# Reading an antibody interface on TsaE

Target, the bacterial tRNA threonylcarbamoyladenosine biosynthesis protein TsaE: MSRTRFITESEAETFALGRALARRLALPATVLFFGELGAGKTVFIRGMCRELDVSPADVRSPSFTLVNEYRGRCRVAHVDLYRLSGPADLESIGYHDLDETADLLLVEWAERLEAAQPGAVEVRMEHLGDDRRRVTIVNGPDGVAAETT

Starting antibody Fv: VH: DVQLQESGPSLVKPSQTLSLTCSVTGDSFDDEDWSWIRKFPGNRLEYMGFVDHTGKTKYNPSLKSRISITRDTSKNQYYLDLNSVTTEDTATYYCANFRLQYWGQGTLVTVSA VL: DIVLTQSPATLSVTPGNSVSLSCRASQSISKFVHWYQQKSHESPRLLIKYATTLHSGIPSRFSGSGSGTDFTLSINSVETEDFGMYFCQQDYTSPWTFGGGTKLEIK

Backbone model:
Amino acid sequence: MSRTRFITESEAETFALGRALARRLALPATVLFFGELGAGKTVFIRGMCRELDVSPADVRSPSFTLVNEYRGRCRVAHVDLYRLSGPADLESIGYHDLDETADLLLVEWAERLEAAQPGAVEVRMEHLGDDRRRVTIVNGPDGVAAETT
Amino acid sequence: DVQLQESGPSLVKPSQTLSLTCSVTGDSFDDEDWSWIRKFPGNRLEYMGFVDHTGKTKYNPSLKSRISITRDTSKNQYYLDLNSVTTEDTATYYCANFRLQYWGQGTLVTVSA
Amino acid sequence: DIVLTQSPATLSVTPGNSVSLSCRASQSISKFVHWYQQKSHESPRLLIKYATTLHSGIPSRFSGSGSGTDFTLSINSVETEDFGMYFCQQDYTSPWTFGGGTKLEIK
Repeated sequence: MSRTRFITESEAETFALGRALARRLALPATVLFFGELGAGKTVFIRGMCRELDVSPADVRSPSFTLVNEYRGRCRVAHVDLYRLSGPADLESIGYHDLDETADLLLVEWAERLEAAQPGAVEVRMEHLGDDRRRVTIVNGPDGVAAETT
Repeated sequence: DVQLQESGPSLVKPSQTLSLTCSVTGDSFDDEDWSWIRKFPGNRLEYMGFVDHTGKTKYNPSLKSRISITRDTSKNQYYLDLNSVTTEDTATYYCANFRLQYWGQGTLVTVSA
Repeated sequence: DIVLTQSPATLSVTPGNSVSLSCRASQSISKFVHWYQQKSHESPRLLIKYATTLHSGIPSRFSGSGSGTDFTLSINSVETEDFGMYFCQQDYTSPWTFGGGTKLEIK
């Protein structure tokens, strides 16, 4: 099980790390995001989506609908479980169908899942003060490195 | 950094409407839903409900049609109205974010003739 | 509604000793329990989320365990700043509910 840690010093670096991960992912893939409010998960996801030719301006955390879908070079499903009240809600949004049909499934607030998803890449984000973040990638591809754009 | 502050009257007469305001400052306001919680004398806590960014609400069934939670996004303010209060509604009222990680300082409201 | 029963209601401890606080749910709530501390004249402070995960900034002497119906908050080597009320809270299903609390006080 691979585990790689990064420190990013700005939103631009967090964005660039998201691009670096997306560049190396073998699709289809599921990426689970863990971290508190303001940890930079959506900035990272915008970077991933940018690499896949989805405009970052179109990427925002899903709100009431729990799911956003984007199309770039592939189909991206972006799920936010923040408002999930319990296991029945996961079934009601068709989560398992998304897992089967999306090329890339991005799940914010994966803490709301009861169990780890076998084979998923995990991105764990911690706020270190100011614009600094610690990003831990578990089960990620080899050779991911933060790049400035 | 999110900071929450409750405000409103500290004394309300029975049968009237208890009205409180939660003012939110600090980090981005647009992505968060806001909750109201109350603590009765004797340390019992009750989750009252929340309002989301579109204005949709979900309330504790124990409060039924007595409760209304609303928001004014332009002012970063959230409002609690509790109708037809009795002395049993005497409590310290808190606002908090949806996942109850950030809480206001609380405001005591006494319901008394 | 899911009832959370906390025990004991009051726990007296000498600083330096370790304690465990119990929260029992009336039905399975999986891992979806959270622990809060509330000192006199303060708002609740999140300590443990999802039964076992230490919240950011909380001292490592706090830990949580359990799943299903039985949950425990443990404080290793209690410090004087730890005295106050402790509540568990579930967000497995609506309405979200709190336990009745445990008061931790100096012996």

The site spans TsaE loop residues G35–G38, F64, Y82–S85, W109 and E114, plus helical E111 and R112. Antibody residues are marked HC (heavy chain) or LC (light chain) and numbered sequentially along each chain. All structures and binding outcomes here are computed, not measured. Each variant is compared with the baseline, the best design so far.

## CDR-H3 and its neighbors

Problem: Is HC K56R+R99K likely to strengthen binding?

Solution: No, it probably weakens it greatly. In CDR-H3, HC R99 hydrogen-bonds to the backbone of target Y82 and L84 and rests against Y82 and R112. HC K56, in CDR-H2, has no steady contact. The variant cannot be placed confidently, so its contacts are unknown.

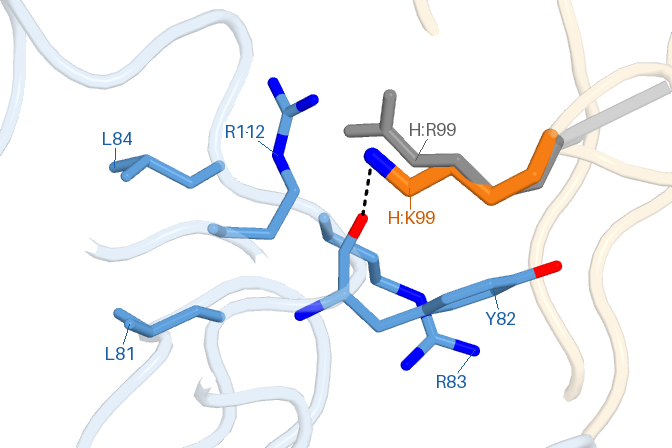
HC R99K near target Y82, L84 and R112, with the old side chain gray, the new one orange and target residues blue. Dashes in these pictures mark polar contacts in a single prediction; the text counts only contacts that most of the models share.

Problem: Is the effect of HC Y102L + LC F32D on affinity positive, negative or null?

Solution: Strongly negative, by prediction, with no reliable pose. HC Y102 only grazes target L37, while LC F32, in CDR-L1, lies against target R112 and E114. Aspartate might repel E114, but neither mutation is tested alone.

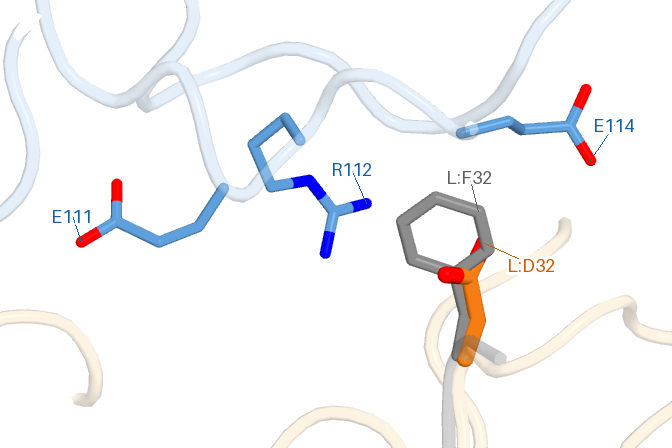
LC F32D, overlaid on the baseline pose, with target E111, R112 and E114.

Problem: Is HC R99K alone predicted to strengthen or weaken binding?

Solution: To weaken it sharply, again without a dependable pose. Lysine keeps the charge, so the likely loss is arginine's flat guanidinium group, which can donate hydrogen bonds in several directions.

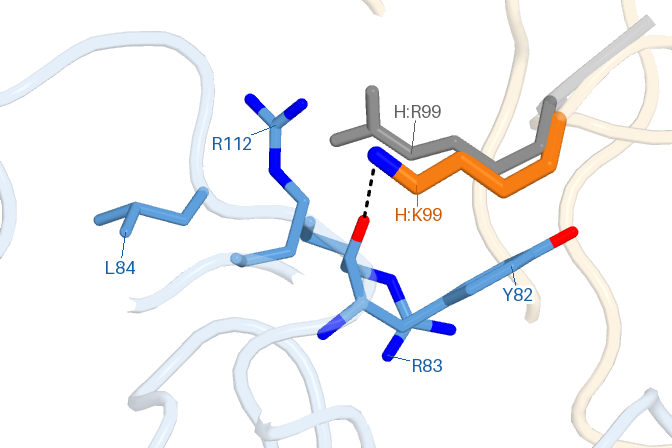
HC R99K with target Y82, R83, L84 and R112.

Problem: What is the net effect of HC R99F on binding?

Solution: A predicted loss, though milder than with lysine, and the pose is uncertain. Phenylalanine removes a positive charge near target R112, but its ring cannot hydrogen-bond to the target backbone.

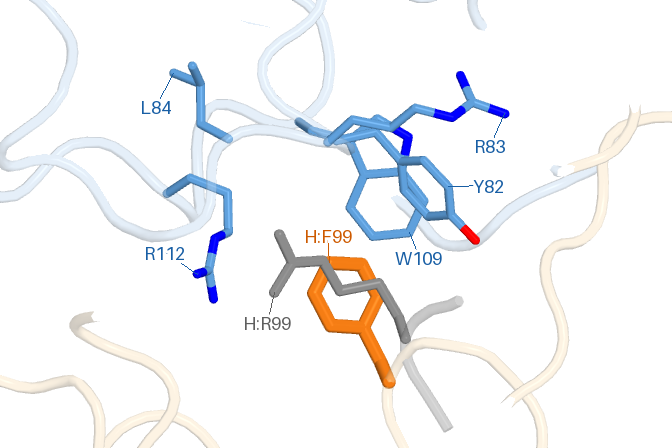
HC R99F with target Y82, L84, W109 and R112.

## Around target E111 and R112

Problem: Would LC F32M+Y50F leave binding unaffected?

Solution: No, predicted binding rises, and this becomes the baseline. LC M32 keeps the contact with target R112 but drops the one with E114. LC F50, in CDR-L2, covers target E111 and R112 just as tyrosine does. The contacts don't explain the gain, and neither mutation can take sole credit.

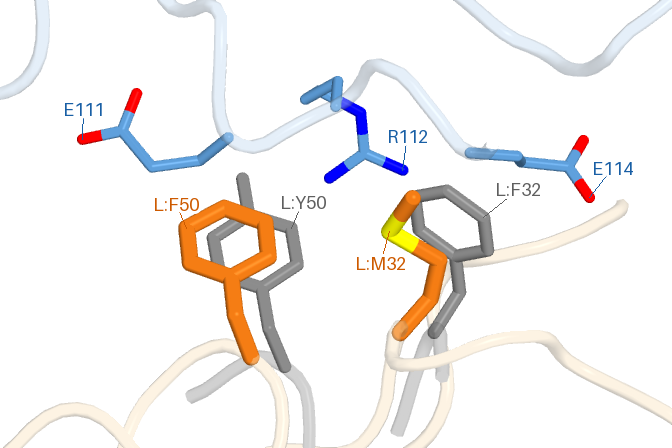
LC F32M+Y50F with target E111, R112 and E114.

Problem: Does HC R99H+Q101F compromise binding?

Solution: Yes, severely in the model. HC H99 holds on to target Y82 but loses the L84 backbone bond and the R112 contact, perhaps for lack of reach. HC F101 meets target W109, giving up glutamine's hydrogen bond to target E36.

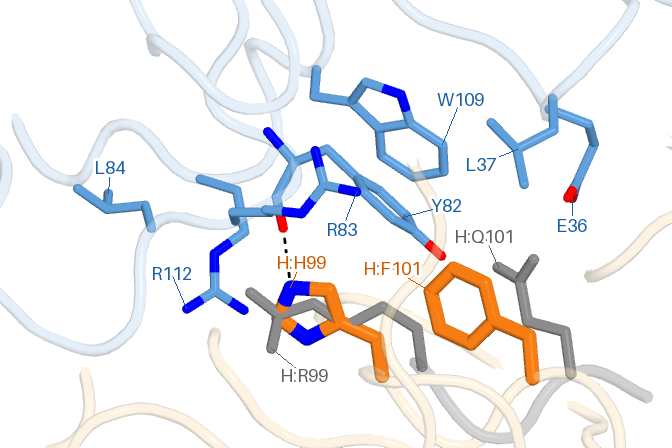
HC R99H+Q101F with target E36, Y82, L84, W109 and R112.

Problem: Is LC F50L likely to strengthen binding?

Solution: No, it probably weakens it. Leucine still touches target E111 but not R112, suggesting that a broad ring spans the pair better. Elsewhere, HC H53 picks up target S63, and LC Y92 stops packing against target E114.

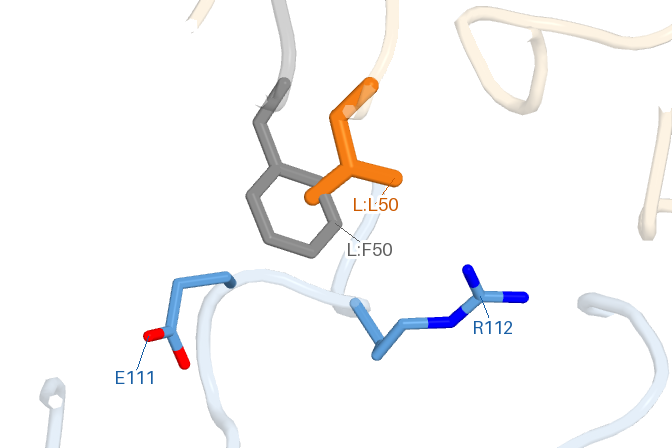
LC F50L with target E111 and R112.

## From target F64 across to E114

Problem: Is the effect of HC D33Y+H53W on affinity positive, negative or null?

Solution: Predicted to be very negative, with no trustworthy pose. HC D33, in CDR-H1, forms a salt bridge with target R83, which tyrosine cannot replace. HC H53, in CDR-H2, leans on target F64, where tryptophan may be too bulky. Either could be responsible.

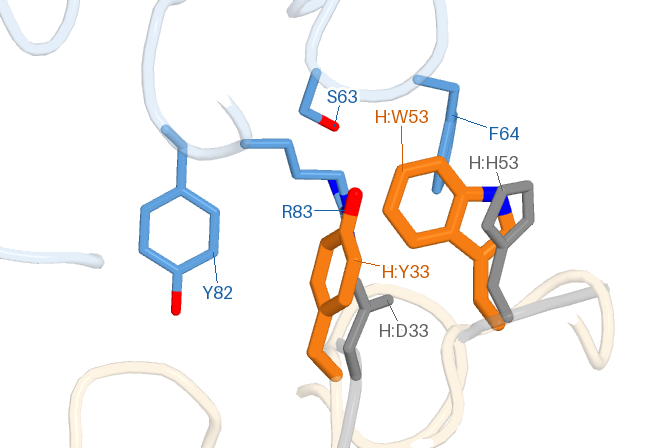
HC D33Y+H53W, overlaid on the baseline pose, with target S63, F64 and R83.

Problem: Is LC F50L+Y92F predicted to strengthen or weaken binding?

Solution: To weaken it greatly. LC L50 again misses target R112. In CDR-L3, LC F92 still sits against target P87 and E114 but lacks tyrosine's hydrogen bond to E114. The drop exceeds that of F50L alone, which suggests the hydroxyl matters.

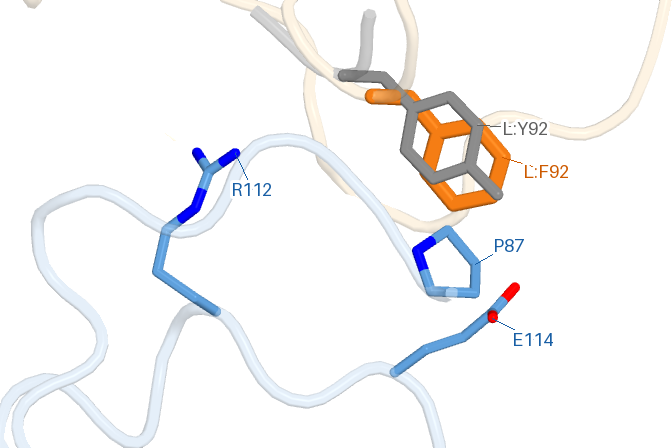
LC Y92F with target P87, R112 and E114.

Problem: What is the net effect of HC D31Y + LC F50R?

Solution: A large predicted loss, and the pose is unresolved. HC D31 touches target F64 and bonds to R83 through its own backbone, an arrangement tyrosine might crowd. LC R50 would put a positive charge beside target R112, although acidic E111 is also close.

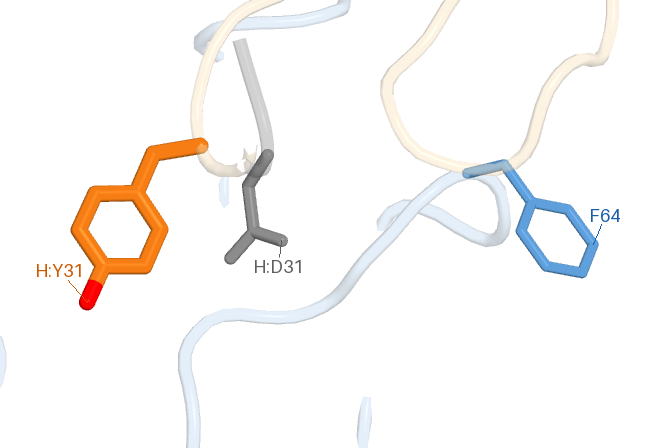
HC D31Y with target F64.

Problem: Would LC M32W+H55Y leave binding unaffected?

Solution: No, modelled binding falls steeply and no clear pose emerges. LC M32 nestles against target R112, while LC H55, in CDR-L2, only brushes target E36. Both replacements are larger, so crowding is plausible at either position.

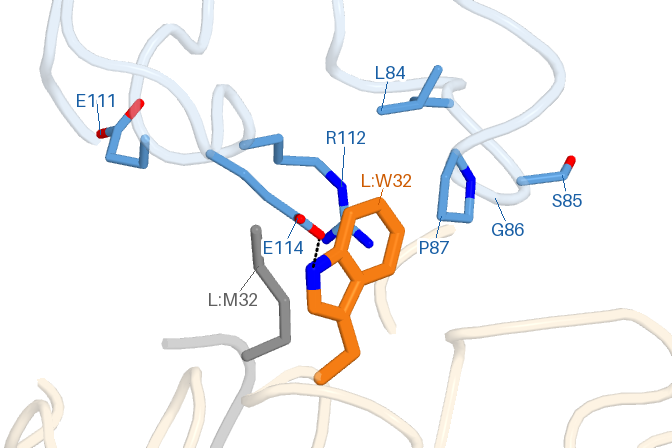
LC M32W with target L84–P87, E111, R112 and E114.

Problem: Does HC D33L + LC Y92H compromise binding?

Solution: Yes, a large drop is predicted, with no reliable placement. Leucine cannot keep HC D33's salt bridge to target R83, and histidine may fall short of LC Y92's hydrogen bond to target E114. Their separate costs are unknown.

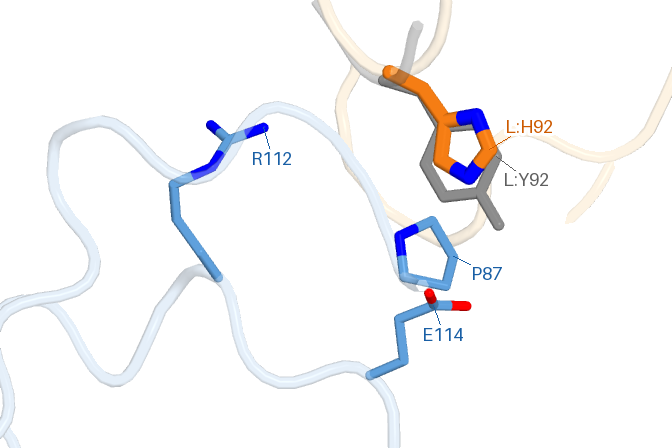
LC Y92H, overlaid on the baseline pose, with target P87, R112 and E114.

## Between target Y82 and R112

Problem: Is HC R99Y + LC F50Y likely to strengthen binding?

Solution: No, it probably weakens it greatly. HC Y99 touches target Y82, W109 and R112 and hydrogen-bonds to R112 and the Y82 backbone, but misses L84. LC Y50 keeps the ring's contacts. HC F29, E32 and D52 gain contacts with target G38, L37 and F64 respectively, yet HC E32 loses target Y82 and HC D31 loses its bond to R83. The new contacts apparently cannot make up for the lost hydrogen bonds.

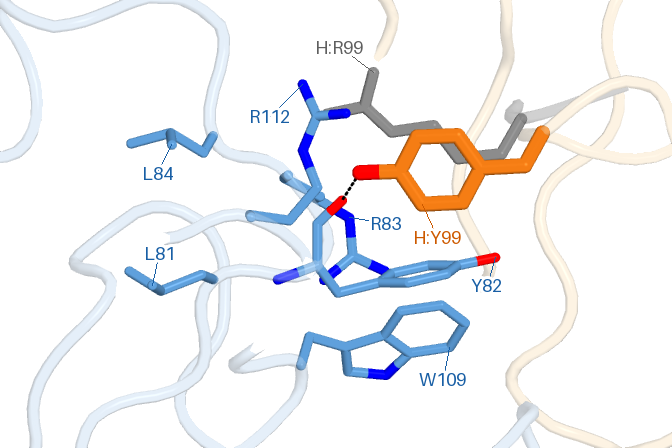
HC R99Y with target Y82, L84, W109 and R112.

Problem: Is the effect of LC F50Y+W96R on affinity positive, negative or null?

Solution: Strongly negative in the model, with an uncertain pose. LC Y50 restores the starting residue facing target E111 and R112. LC W96, in CDR-L3, has no steady target contact, but this position often supports pairing of the antibody chains, which arginine might disturb.

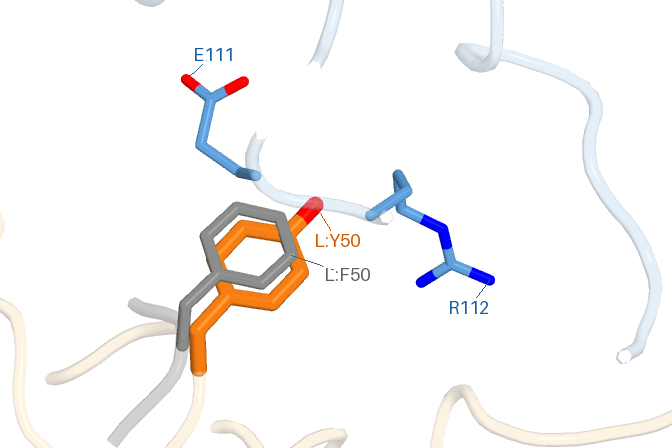
LC F50Y with target E111 and R112.

Problem: Is HC F98L + LC D91S predicted to strengthen or weaken binding?

Solution: To weaken it substantially, leaving no dependable pose. HC F98 lies against target Y82 and R83, while LC D91 holds target R112 with a salt bridge and a backbone hydrogen bond. The variant removes both a ring and a complementary charge, and either could matter.

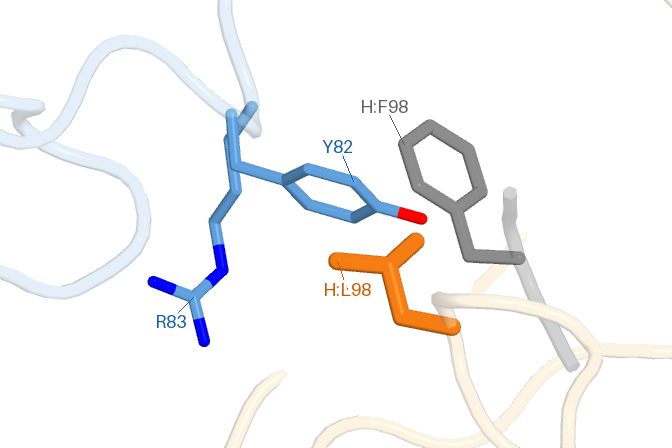
HC F98L with target Y82 and R83.

## The LC edge near target E36

Problem: What is the net effect of the framework mutation LC K49R?

Solution: A predicted gain, making this the new baseline. Lysine packs against target E36 and forms a salt bridge with it, whereas arginine keeps only the packing. These contacts do not explain the improvement.

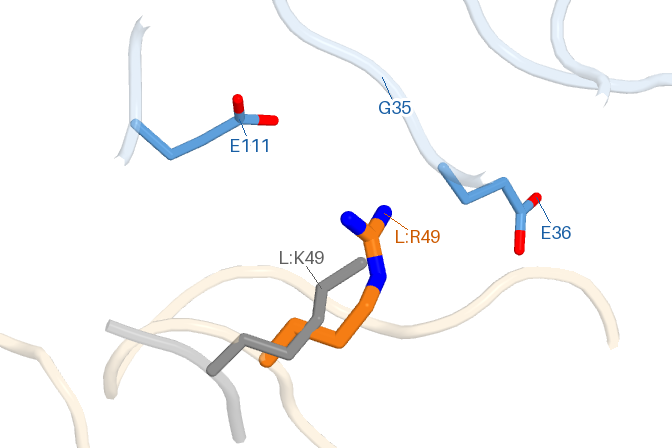
LC K49R with target G35, E36 and E111.

Problem: Would LC T52S leave binding unaffected?

Solution: Yes, predicted binding is essentially unchanged, and the baseline stays. Neither residue at this CDR-L2 position makes steady contact with the target, so the lost methyl group probably matters little.

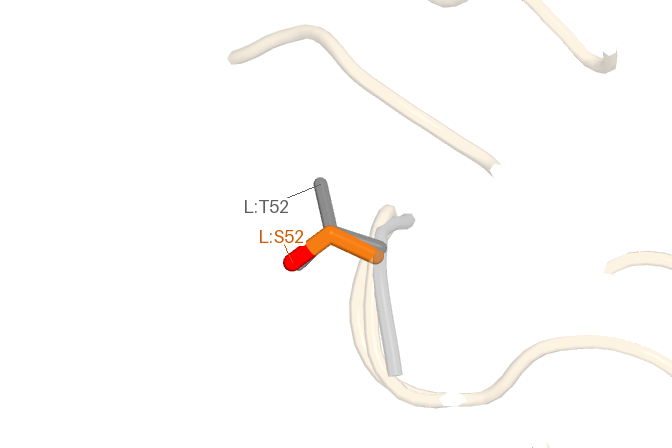
LC T52S, with no target residue close enough to draw.

## What TsaE wants from a binder

The best design carries LC F32M+K49R+Y50F. It is predicted to bind far better than the start, with moderate confidence in the modelled interface.

Final sequence: VH: DVQLQESGPSLVKPSQTLSLTCSVTGDSFDDEDWSWIRKFPGNRLEYMGFVDHTGKTKYNPSLKSRISITRDTSKNQYYLDLNSVTTEDTATYYCANFRLQYWGQGTLVTVSA VL: DIVLTQSPATLSVTPGNSVSLSCRASQSISKMVHWYQQKSHESPRLLIRFATTLHSGIPSRFSGSGSGTDFTLSINSVETEDFGMYFCQQDYTSPWTFGGGTKLEIK

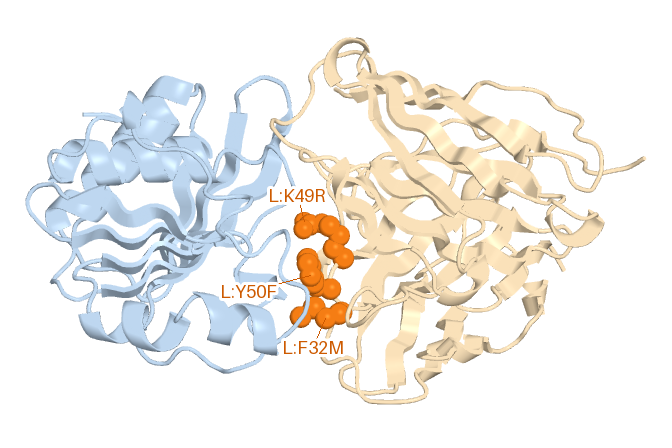
The final complex, with TsaE pale blue, the antibody pale orange and side chains that differ from the start as orange spheres.

The predictions favor arginine at HC 99, bonding to the backbone of target Y82 and L84 despite the like charge of nearby R112. Around target R112, they favor an aromatic ring at LC 50, with LC F50 and M32 the best pairing tried. At target E114 they favor LC Y92 and its hydroxyl. Near target E36 they prefer arginine to lysine at LC 49, and LC H55 and S56 supply hydrogen bonds to E36 in the final model.

The acids HC D33 and LC D91, facing target R83 and R112, look worth keeping. So do HC F98 against target Y82 and HC D31 and H53 against target F64, though all five are changed only in paired mutations.

The predictions discourage replacing HC R99, even with lysine, or shrinking LC F50 to leucine. More tentatively, they warn against aspartate or tryptophan at LC 32, and against trading hydrogen bonds and salt bridges for bulk.